# Reshaping a minibinder against CasB

The target is CasB from Thermodesulfobacteriota, a subunit of the CRISPR Cascade complex.

Target sequence: MSALMEFLLRNADNKRVMATLRCGLVESTEMRAWPLLAHLDGIGSSQRARAVRTVAGLFALHPRDCSSGNMGTVCRQLCGSDETPWASGLGADDSPGPMGRRFLYLLNADREEICGRVCRLVRYAGSRDIPVNYTALEKDLSEWPRAREAWAAAFWAPVADETAENGGEAS

Starting minibinder, 63 residues: SLTVQEIMFTLMARAARDGSMSLFDMSEEEFEKALEENFGDRLSDEERERAKKFLKFIQKMAS

Predicted starting complex, target first:
């Protein structure tokens, strides 16, 4: 468990800390989160700093943590909640369904875009009460795009092969 | 017969494990080689064309 995740879990019930961390998701208010994240590499413009602020803010918005899976797993679960089967057109005409298209938009993000695009999908996951593996997300955003194929594998895994590797936990 | 999902999952999972290929940056010619190396004669011409069509969809969102 990372130092960031230890901090977040310890403070999960502290409404003031959580409200401050949410400010880190928006450029105009991000400085308000800096004092809480200074010891966790959360200040500055580096890819690591953006990942730290993003994970901290998203946890504060949606504190449903889990220990397995990745964003491909999250987006796959979103397919099953409100939408006509995303796979209905995939096998027949070889085009992605609606959630598949949203997921592809996520996957094509560069290192500067990925945190913003993840925010949109995690907010949606929050509205459906779908847990997020924030430990994996911290690593994956810090090292983006290394996780891209692992996220894709998790999203498109056959039902019988949703696996012990969980796609997004590339070690 | 293999579905597009099974074909693409096999390639994505392999890429995730060893980093040997990048499906999002791959040319169509490189993808055809990857299909041959990973499936050989197990793919019909129709299955190969379906997989190539899907590759085009996953790459259209590249920036």
């Amino acid at each position: 468990m990372s130092a960031l995740m230890e901090f977040l879990l310890r403070n999960a019930d502290n409404k003031r800390v959580m409200a401050t961390l949410r400010c880190g998701l928006v450029e105009s208010t991000e400085m308000r989160a800096w004092p809480l994240l200074a010891h966790l590499d959360g200040i500055g413009s580096s890819q690591r700093a953006r990942a730290v602020r993003t994970v901290a803010g998203l946890f504060a918005l949606h504190p449903r943590d889990c220990s397995s899976g990745n964003m491909g797993t999250v987006c796959r679960q979103l397919c099953g909640s409100d939408e006509t089967p995303w796979a209905s057109g995939l096998g027949a005409d070889d085009s992605p369904g609606p959630m598949g298209r949203r997921f592809l938009y996520l996957l094509n993000a560069d290192r500067e875009e990925i945190c913003g695009r993840v925010c949109r999908l995690v907010r949606y996951a929050g509205s459906r009460d779908i847990p997020v593996n924030y430990t994996a997300l911290e690593k994956d955003l810090s090292e983006w795009p290394r996780a891209r194929e692992a996220w894709a594998a998790a999203f498109w895994a056959p039902v019988a092969d949703e696996t012990a590797e969980n796609g997004g936990e590339a070690s | 017969s293999l579905t597009v999902q099974e074909i693409m999952f096999t390639l994505m999972a392999r890429a995730a494990r060893d980093g040997s290929m990048s499906l999002f940056d791959m040319s169509e010619e490189e993808f055809e080689k990857a299909l041959e190396e990973n499936f050989g004669d197990r793919l019909s011409d129709e299955e190969r064309e379906r997989a190539k069509k899907f590759l085009k969809f996953i790459q259209k969102m590249a920036s």

The site on CasB combines two helical stretches, around Leu104 and from Arg148 to Trp156, with loops carrying Trp86, Asp94, Pro96 and Pro158. The binder faces it with helix 1, helix 3 and a loop bearing Phe24.

All structures here are computer models, and all binding effects are predicted from them rather than measured. Each trial alters the current lead, the best design up to that point.

## Trial 1: Glu6Arg + Ser63Leu

The Glu6Arg + Ser63Leu variant looks, in the model, like a better binder than the starting design. The contacts do not explain why: binder position 6, in helix 1, grazes target Pro158 before and after, while the terminal residue loses a faint contact with target Asn108. Both substitutions are carried forward.

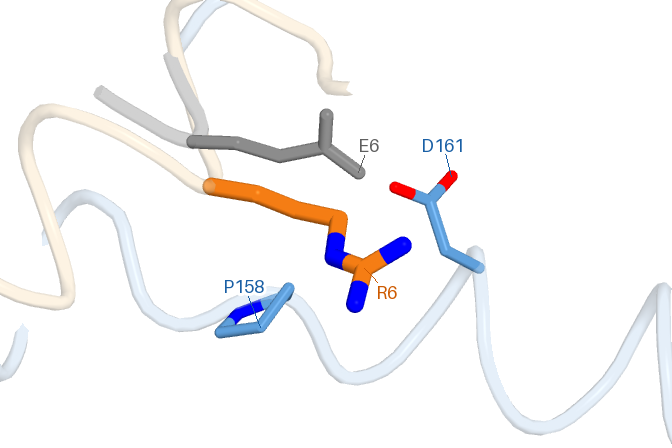
Glu6Arg near target Pro158 and Asp161, with the old side chain gray, the new one orange and target residues blue. Here and below, any dashes link polar atoms that lie close in one sampled model; a bond that most other predictions lack is treated as absent in the text.

## Trial 2: Phe54Leu + Phe57Ala

The binder bearing Phe54Leu + Phe57Ala is predicted to stick to the target less well than the current lead. In helix 3, Phe54 rests against target Trp86, Pro96 and Trp156, and Phe57 against Ser95 and Pro96. The variant cannot be placed reliably, so lost nonpolar surface is only a plausible cause. Both rings stay.

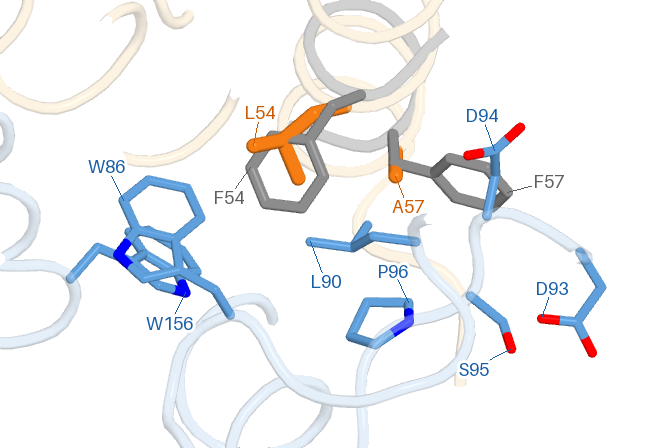
Phe54Leu + Phe57Ala with target Trp86, Pro96 and Trp156.

## Trial 3: Phe9Val

If the binder undergoes Phe9Val, its complex is expected to form less readily. The helix 1 ring lies across target Ala153, Ala157 and Pro158, whereas valine meets only Trp156. The end of helix 3 also loses its hold on target Tyr105 and Asn108, suggesting that the shorter side chain changes how the binder sits. The substitution is dropped.

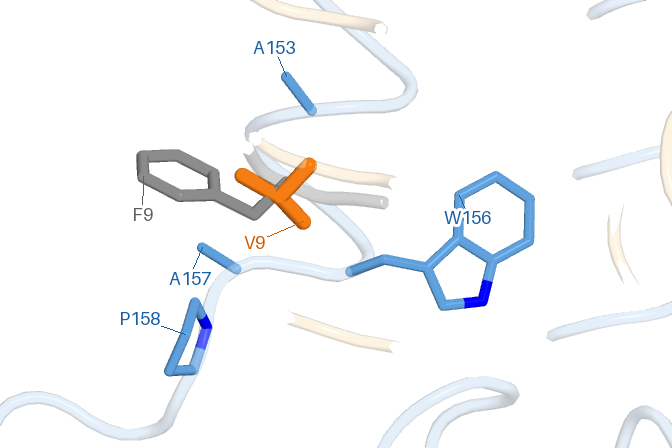
Phe9Val with target Ala153, Trp156, Ala157 and Pro158.

## Trial 4: Gln5Gly

As for Gln5Gly, the binder ends up with weaker predicted binding. Gln5, in helix 1, touches target Trp86 and hydrogen-bonds to the backbone of Trp156 and Ala157. Glycine has no side chain to do this and tends to loosen helices, though the variant's placement is too uncertain to confirm either effect. Gln5 stays.

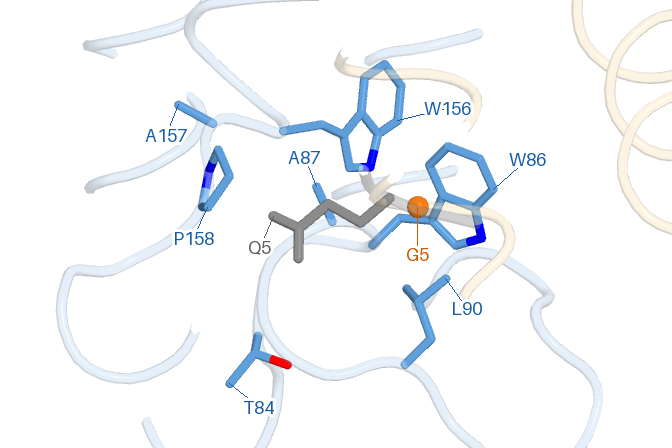
Gln5Gly with target Trp86, Trp156 and Ala157.

## Trial 5: Met12Phe

The Met12Phe variant is modelled as a better binder than the current lead. Phenylalanine keeps methionine's contacts from helix 1 to target Ala152, Ala153 and Trp156, and extends to Glu149. The small alanines probably leave room for a broad, rigid ring to lie against the target helix. Phe12 is adopted.

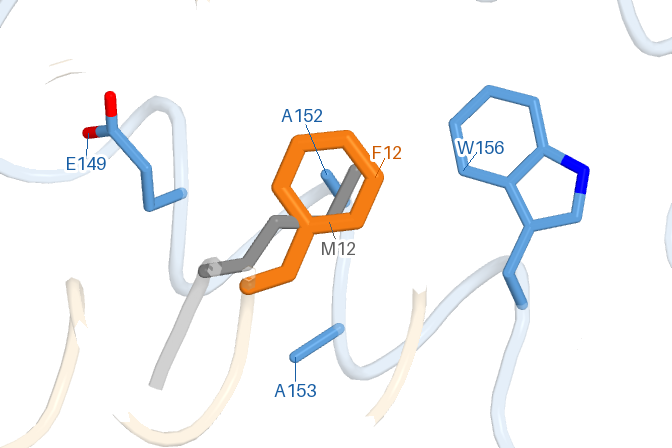
Met12Phe with target Glu149, Ala152, Ala153 and Trp156.

## Trial 6: Leu2Tyr + Phe9His + Phe57Tyr + Ala62Met

The binder bearing these substitutions is predicted to stick better than the current lead. His9 preserves the ring contacts with target Trp156, Ala157 and Pro158 while hydrogen-bonding to the Ala153 backbone. At the end of helix 3, where alanine only brushes target Asn108, Met62 reaches Leu104, Leu107, Asn108 and Arg148.

Tyr57 keeps phenylalanine's partners, and position 2 stays clear of the target. The new hydrogen bond and wider packing are both plausible contributors, but neither is tested alone. All four substitutions are kept.

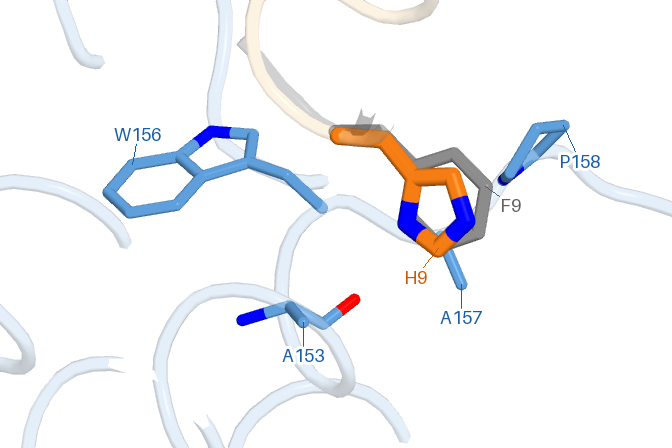
Phe9His with target Ala153, Trp156, Ala157 and Pro158.

## Trial 7: Phe24Gln + Met61Tyr + Met62Arg

With these substitutions, the complex is expected to form far less readily. The binder's Phe24 lies against target Leu107, Arg148 and Glu149; glutamine trades this for a hydrogen bond to Asn108. Arg62 gives up nearly all of methionine's packing and brings positive charge to a patch containing target Arg148. Tyr61, in helix 3, still meets target Arg101 and Leu104 and adds a backbone hydrogen bond to Asn108. The new bonds apparently cannot replace the lost nonpolar contact, and the set is discarded.

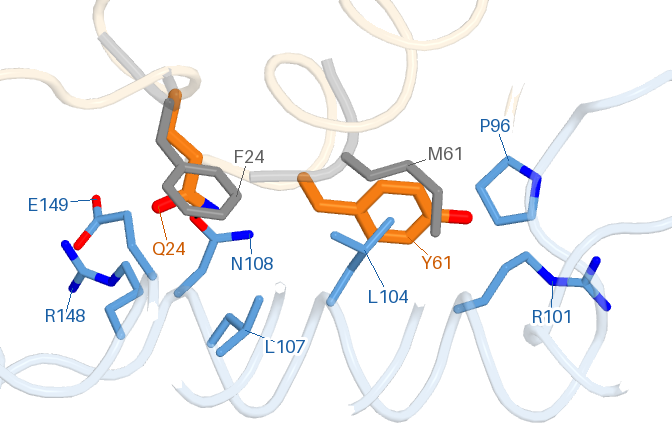
Phe24Gln + Met61Tyr with target Arg101, Leu104, Leu107, Asn108 and Arg148.

## Trial 8: Phe24Leu + Ile58Met

As for Phe24Leu + Ile58Met, predicted binding ends up far worse. Leu24 still reaches target Leu107 and Arg148 but misses Glu149, while position 58, in helix 3, touches target Leu104 either way. This modest change hardly explains so large a drop. A flat ring may fit the patch better than leucine, although flexible Met58 could also be responsible. Neither is kept.

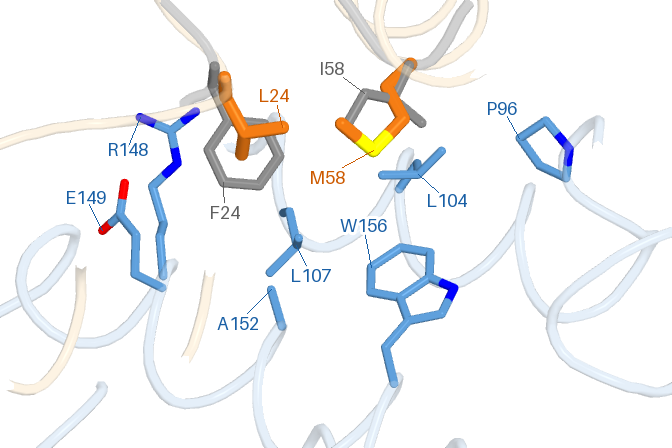
Phe24Leu + Ile58Met with target Leu104, Leu107, Arg148 and Glu149.

## Trial 9: Ala15Ser + Arg50Ser

In the model, the Ala15Ser + Arg50Ser variant looks like a worse binder than the current lead. Ser15, in helix 1, touches target Glu149 as alanine does. Ser50, however, is short and uncharged, and loses the salt bridge from helix 3 to target Asp94. That is the most visible cost, though serine is also a poorer helix former at both positions. The lead is unchanged.

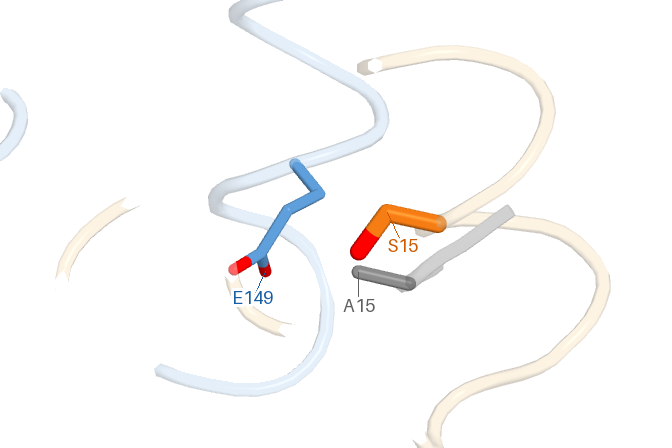
Ala15Ser with target Glu149.

## Trial 10: Gln5Tyr + Phe12Asn + Met21Tyr + Phe24Asn

The binder bearing this set is predicted to stick far less well than the current lead. It replaces the hydrogen-bonding Gln5, swaps the rings at 12 and 24 for small polar amides, and alters Met21, a loop residue that only skims target Glu149. No dependable binding arrangement emerges, so the loss cannot be apportioned. None is retained.

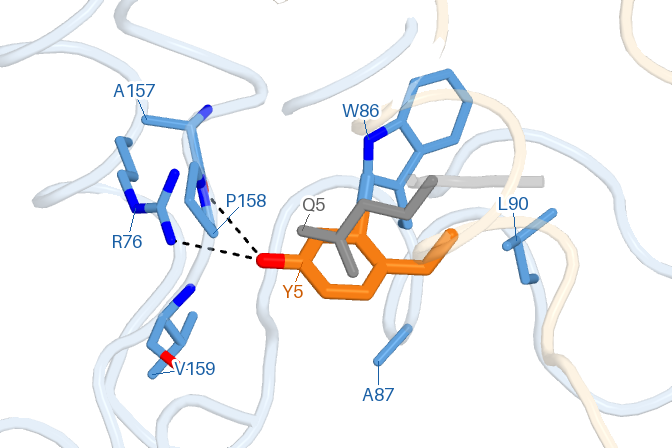
Gln5Tyr with target Trp86, Ala157 and Pro158.

## Trial 11: Val4Pro + Arg6Tyr + Phe54Met

If the binder undergoes Val4Pro + Arg6Tyr + Phe54Met, its complex is predicted to form more readily. Tyr6 settles against target Pro158 and Ala170, where arginine merely brushes Asn166; aromatic rings often pack well on proline. Met54 exchanges target Leu90 and Pro96 for Trp86 while keeping Trp156, and neighboring Tyr57 gains Trp86 and Leu104.

Pro4 touches the target Asp94 loop more lightly than valine does, and sits at the start of helix 1, where proline is usually tolerated. All three are carried forward, with their separate contributions unknown.

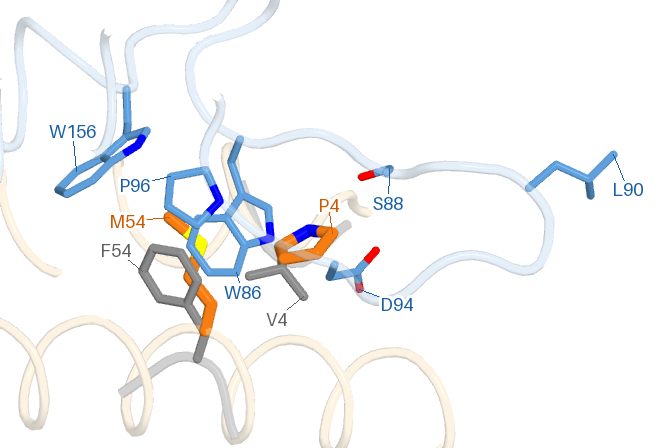
Phe54Met + Val4Pro with target Trp86, Ser88, Asp94 and Trp156.

## Trial 12: Phe12Thr + Ile58Tyr

As for Phe12Thr + Ile58Tyr, the binder ends up with much weaker computed binding. Thr12 hydrogen-bonds to the target Ala153 backbone but no longer reaches Glu149. Tyr58 adds target Pro96 to isoleucine's partners, Leu104 and Trp156, while Tyr57 loses Leu104. Reduced coverage at 12 or crowding at 58 may outweigh the new contacts. Both are set aside.

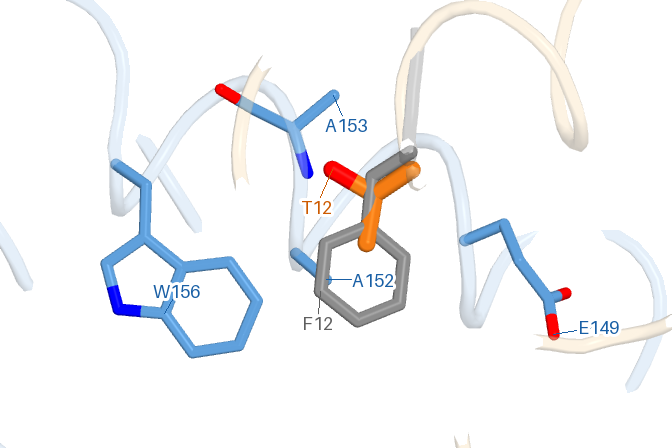
Phe12Thr with target Glu149, Ala152, Ala153 and Trp156.

## Trial 13: Ser44Thr

The Ser44Thr variant is modelled as neither a better nor a worse binder than the current lead. Neither residue in this binder loop makes lasting contact with CasB, so the extra methyl group presumably has little to act on. Ser44 stays.

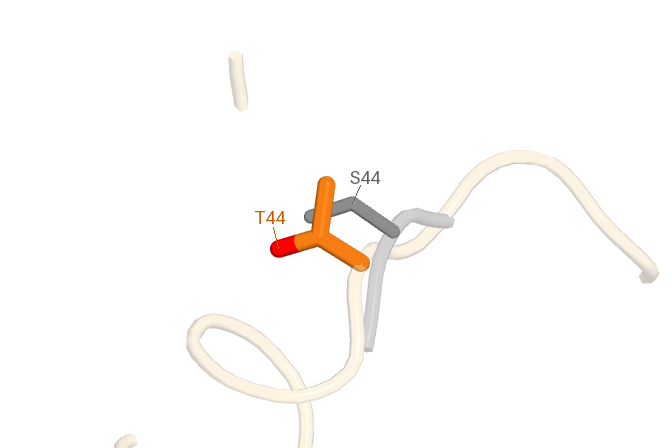
Ser44Thr, with no target residue close enough to draw.

## Trial 14: Ala16Pro

The binder bearing Ala16Pro is expected to stick far less well than the current lead. Ala16 fits against target Glu149 and Ala150. Proline loses these contacts, and binder Arg17 ends up near the like-charged target Lys139. Lacking a backbone amide hydrogen, proline probably distorts helix 1 this far along its length. Ala16 is retained.

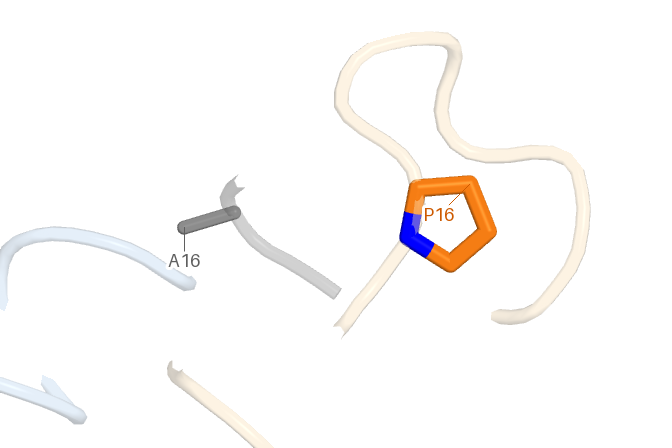
Ala16Pro, with the old binder superimposed on the new pose and no target residue close enough to draw.

## Trial 15: Phe24Leu + Tyr57Phe

With Phe24Leu + Tyr57Phe, the complex is predicted to form far less readily. Leu24 keeps only target Arg148, losing Leu107 and Glu149. Phe57 holds target Trp86 and Pro96 but loses Leu104. Phe24Leu also accompanies the large drop in trial 8, which strengthens the case for a ring at 24 without isolating it. The pair is dropped.

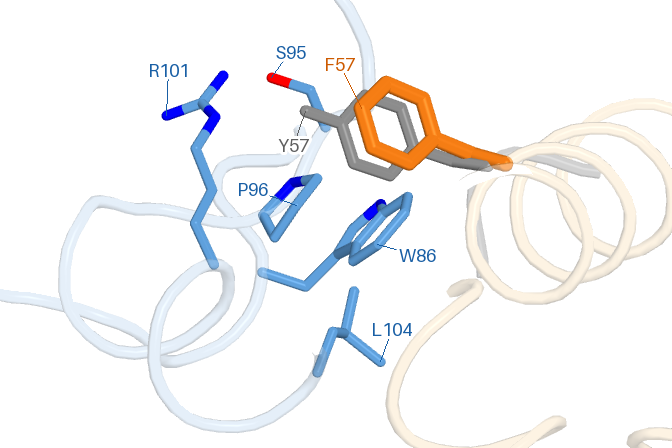
Tyr57Phe with target Trp86, Pro96 and Leu104.

## Trial 16: Gln5Gly + Ala15Ser

As for Gln5Gly + Ala15Ser, predicted binding ends up worse. Ser15 again preserves the contact with target Glu149. Gly5 loses glutamine's packing against target Pro85 and its hydrogen bond to the Trp156 backbone, barely reaching Ala87 and Trp156. Since Gln5Gly alone is unfavorable in trial 4, it is the likelier cause. The lead stands.

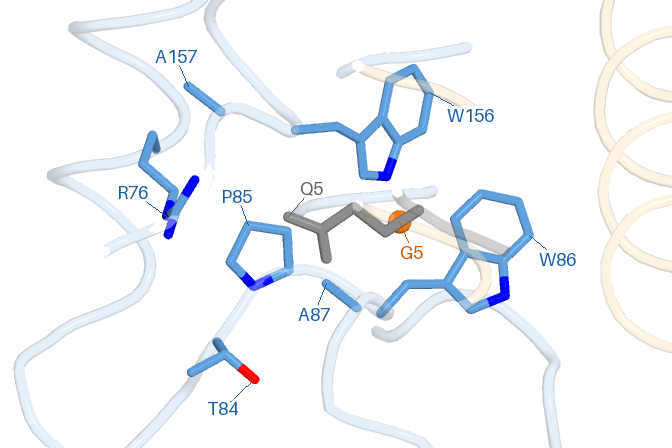
Gln5Gly with target Pro85, Ala87 and Trp156.

## Trial 17: Ser1Gly + Met61Ala

The Ser1Gly + Met61Ala variant looks, by prediction, like a better binder than the current lead. Ala61 meets target Leu104 just as methionine does, so a long side chain seems unnecessary there. At the binder's N-terminus, Gly1 adds only a glancing contact with target Asn166. These contacts do not explain the gain. Both substitutions are kept.

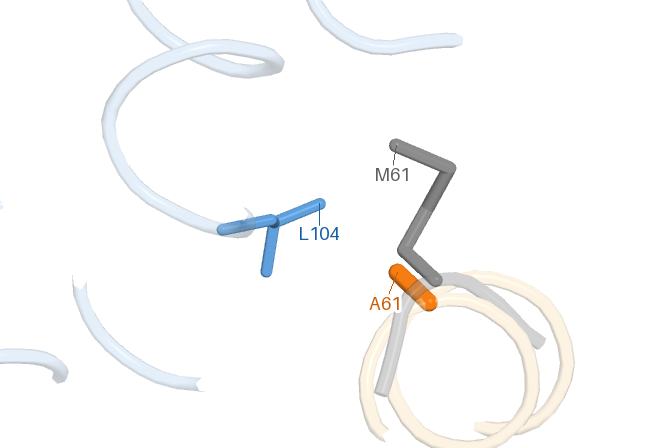
Met61Ala with target Leu104.

## The resulting design

The variant from trial 17 is the best overall, with a confidently modelled interface and far better predicted binding than the starting design.

Final sequence: GYTPQYIMHTLFARAARDGSMSLFDMSEEEFEKALEENFGDRLSDEERERAKKMLKYIQKAML

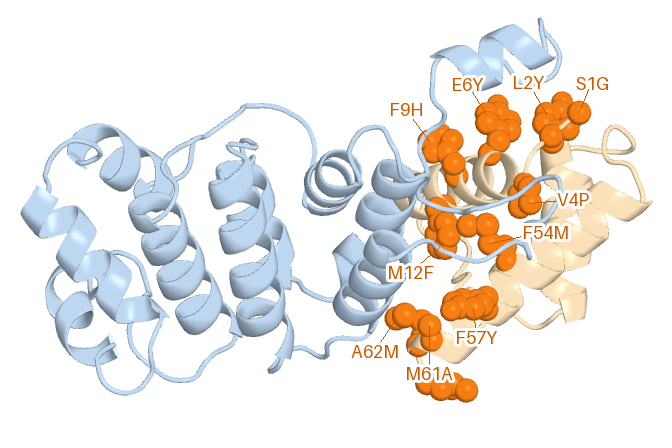
The final complex, with the target pale blue, the binder pale orange and side chains that differ from the start shown as orange spheres.

## What CasB wants from a binder

Along binder helix 1, the predictions favor rings and polar groups that reach the target backbone. Gln5 hydrogen-bonds to target Trp156 and Ala157, His9 to Ala153, and Phe12 covers the surface from Glu149 to Trp156. Tyr6 lies against target Pro158, and the small Ala15 and Ala16 sit against Glu149. Single substitutions argue against glycine at 5, valine at 9 and proline at 16.

Elsewhere, the favored designs offer mostly nonpolar surface. Binder Phe24 and Met62 share target Leu107 and Arg148, while Met54, Tyr57 and Ile58 span Trp86, Pro96, Leu104 and Trp156. Alanine suffices at 61, and the positive Arg50 pairs with target Asp94. These preferences rest on combined substitutions and are less certain, but every variant lacking Phe24 is predicted to bind far worse. The models suggest avoiding small polar residues at 12 and, more generally, trading broad packing for an extra hydrogen bond.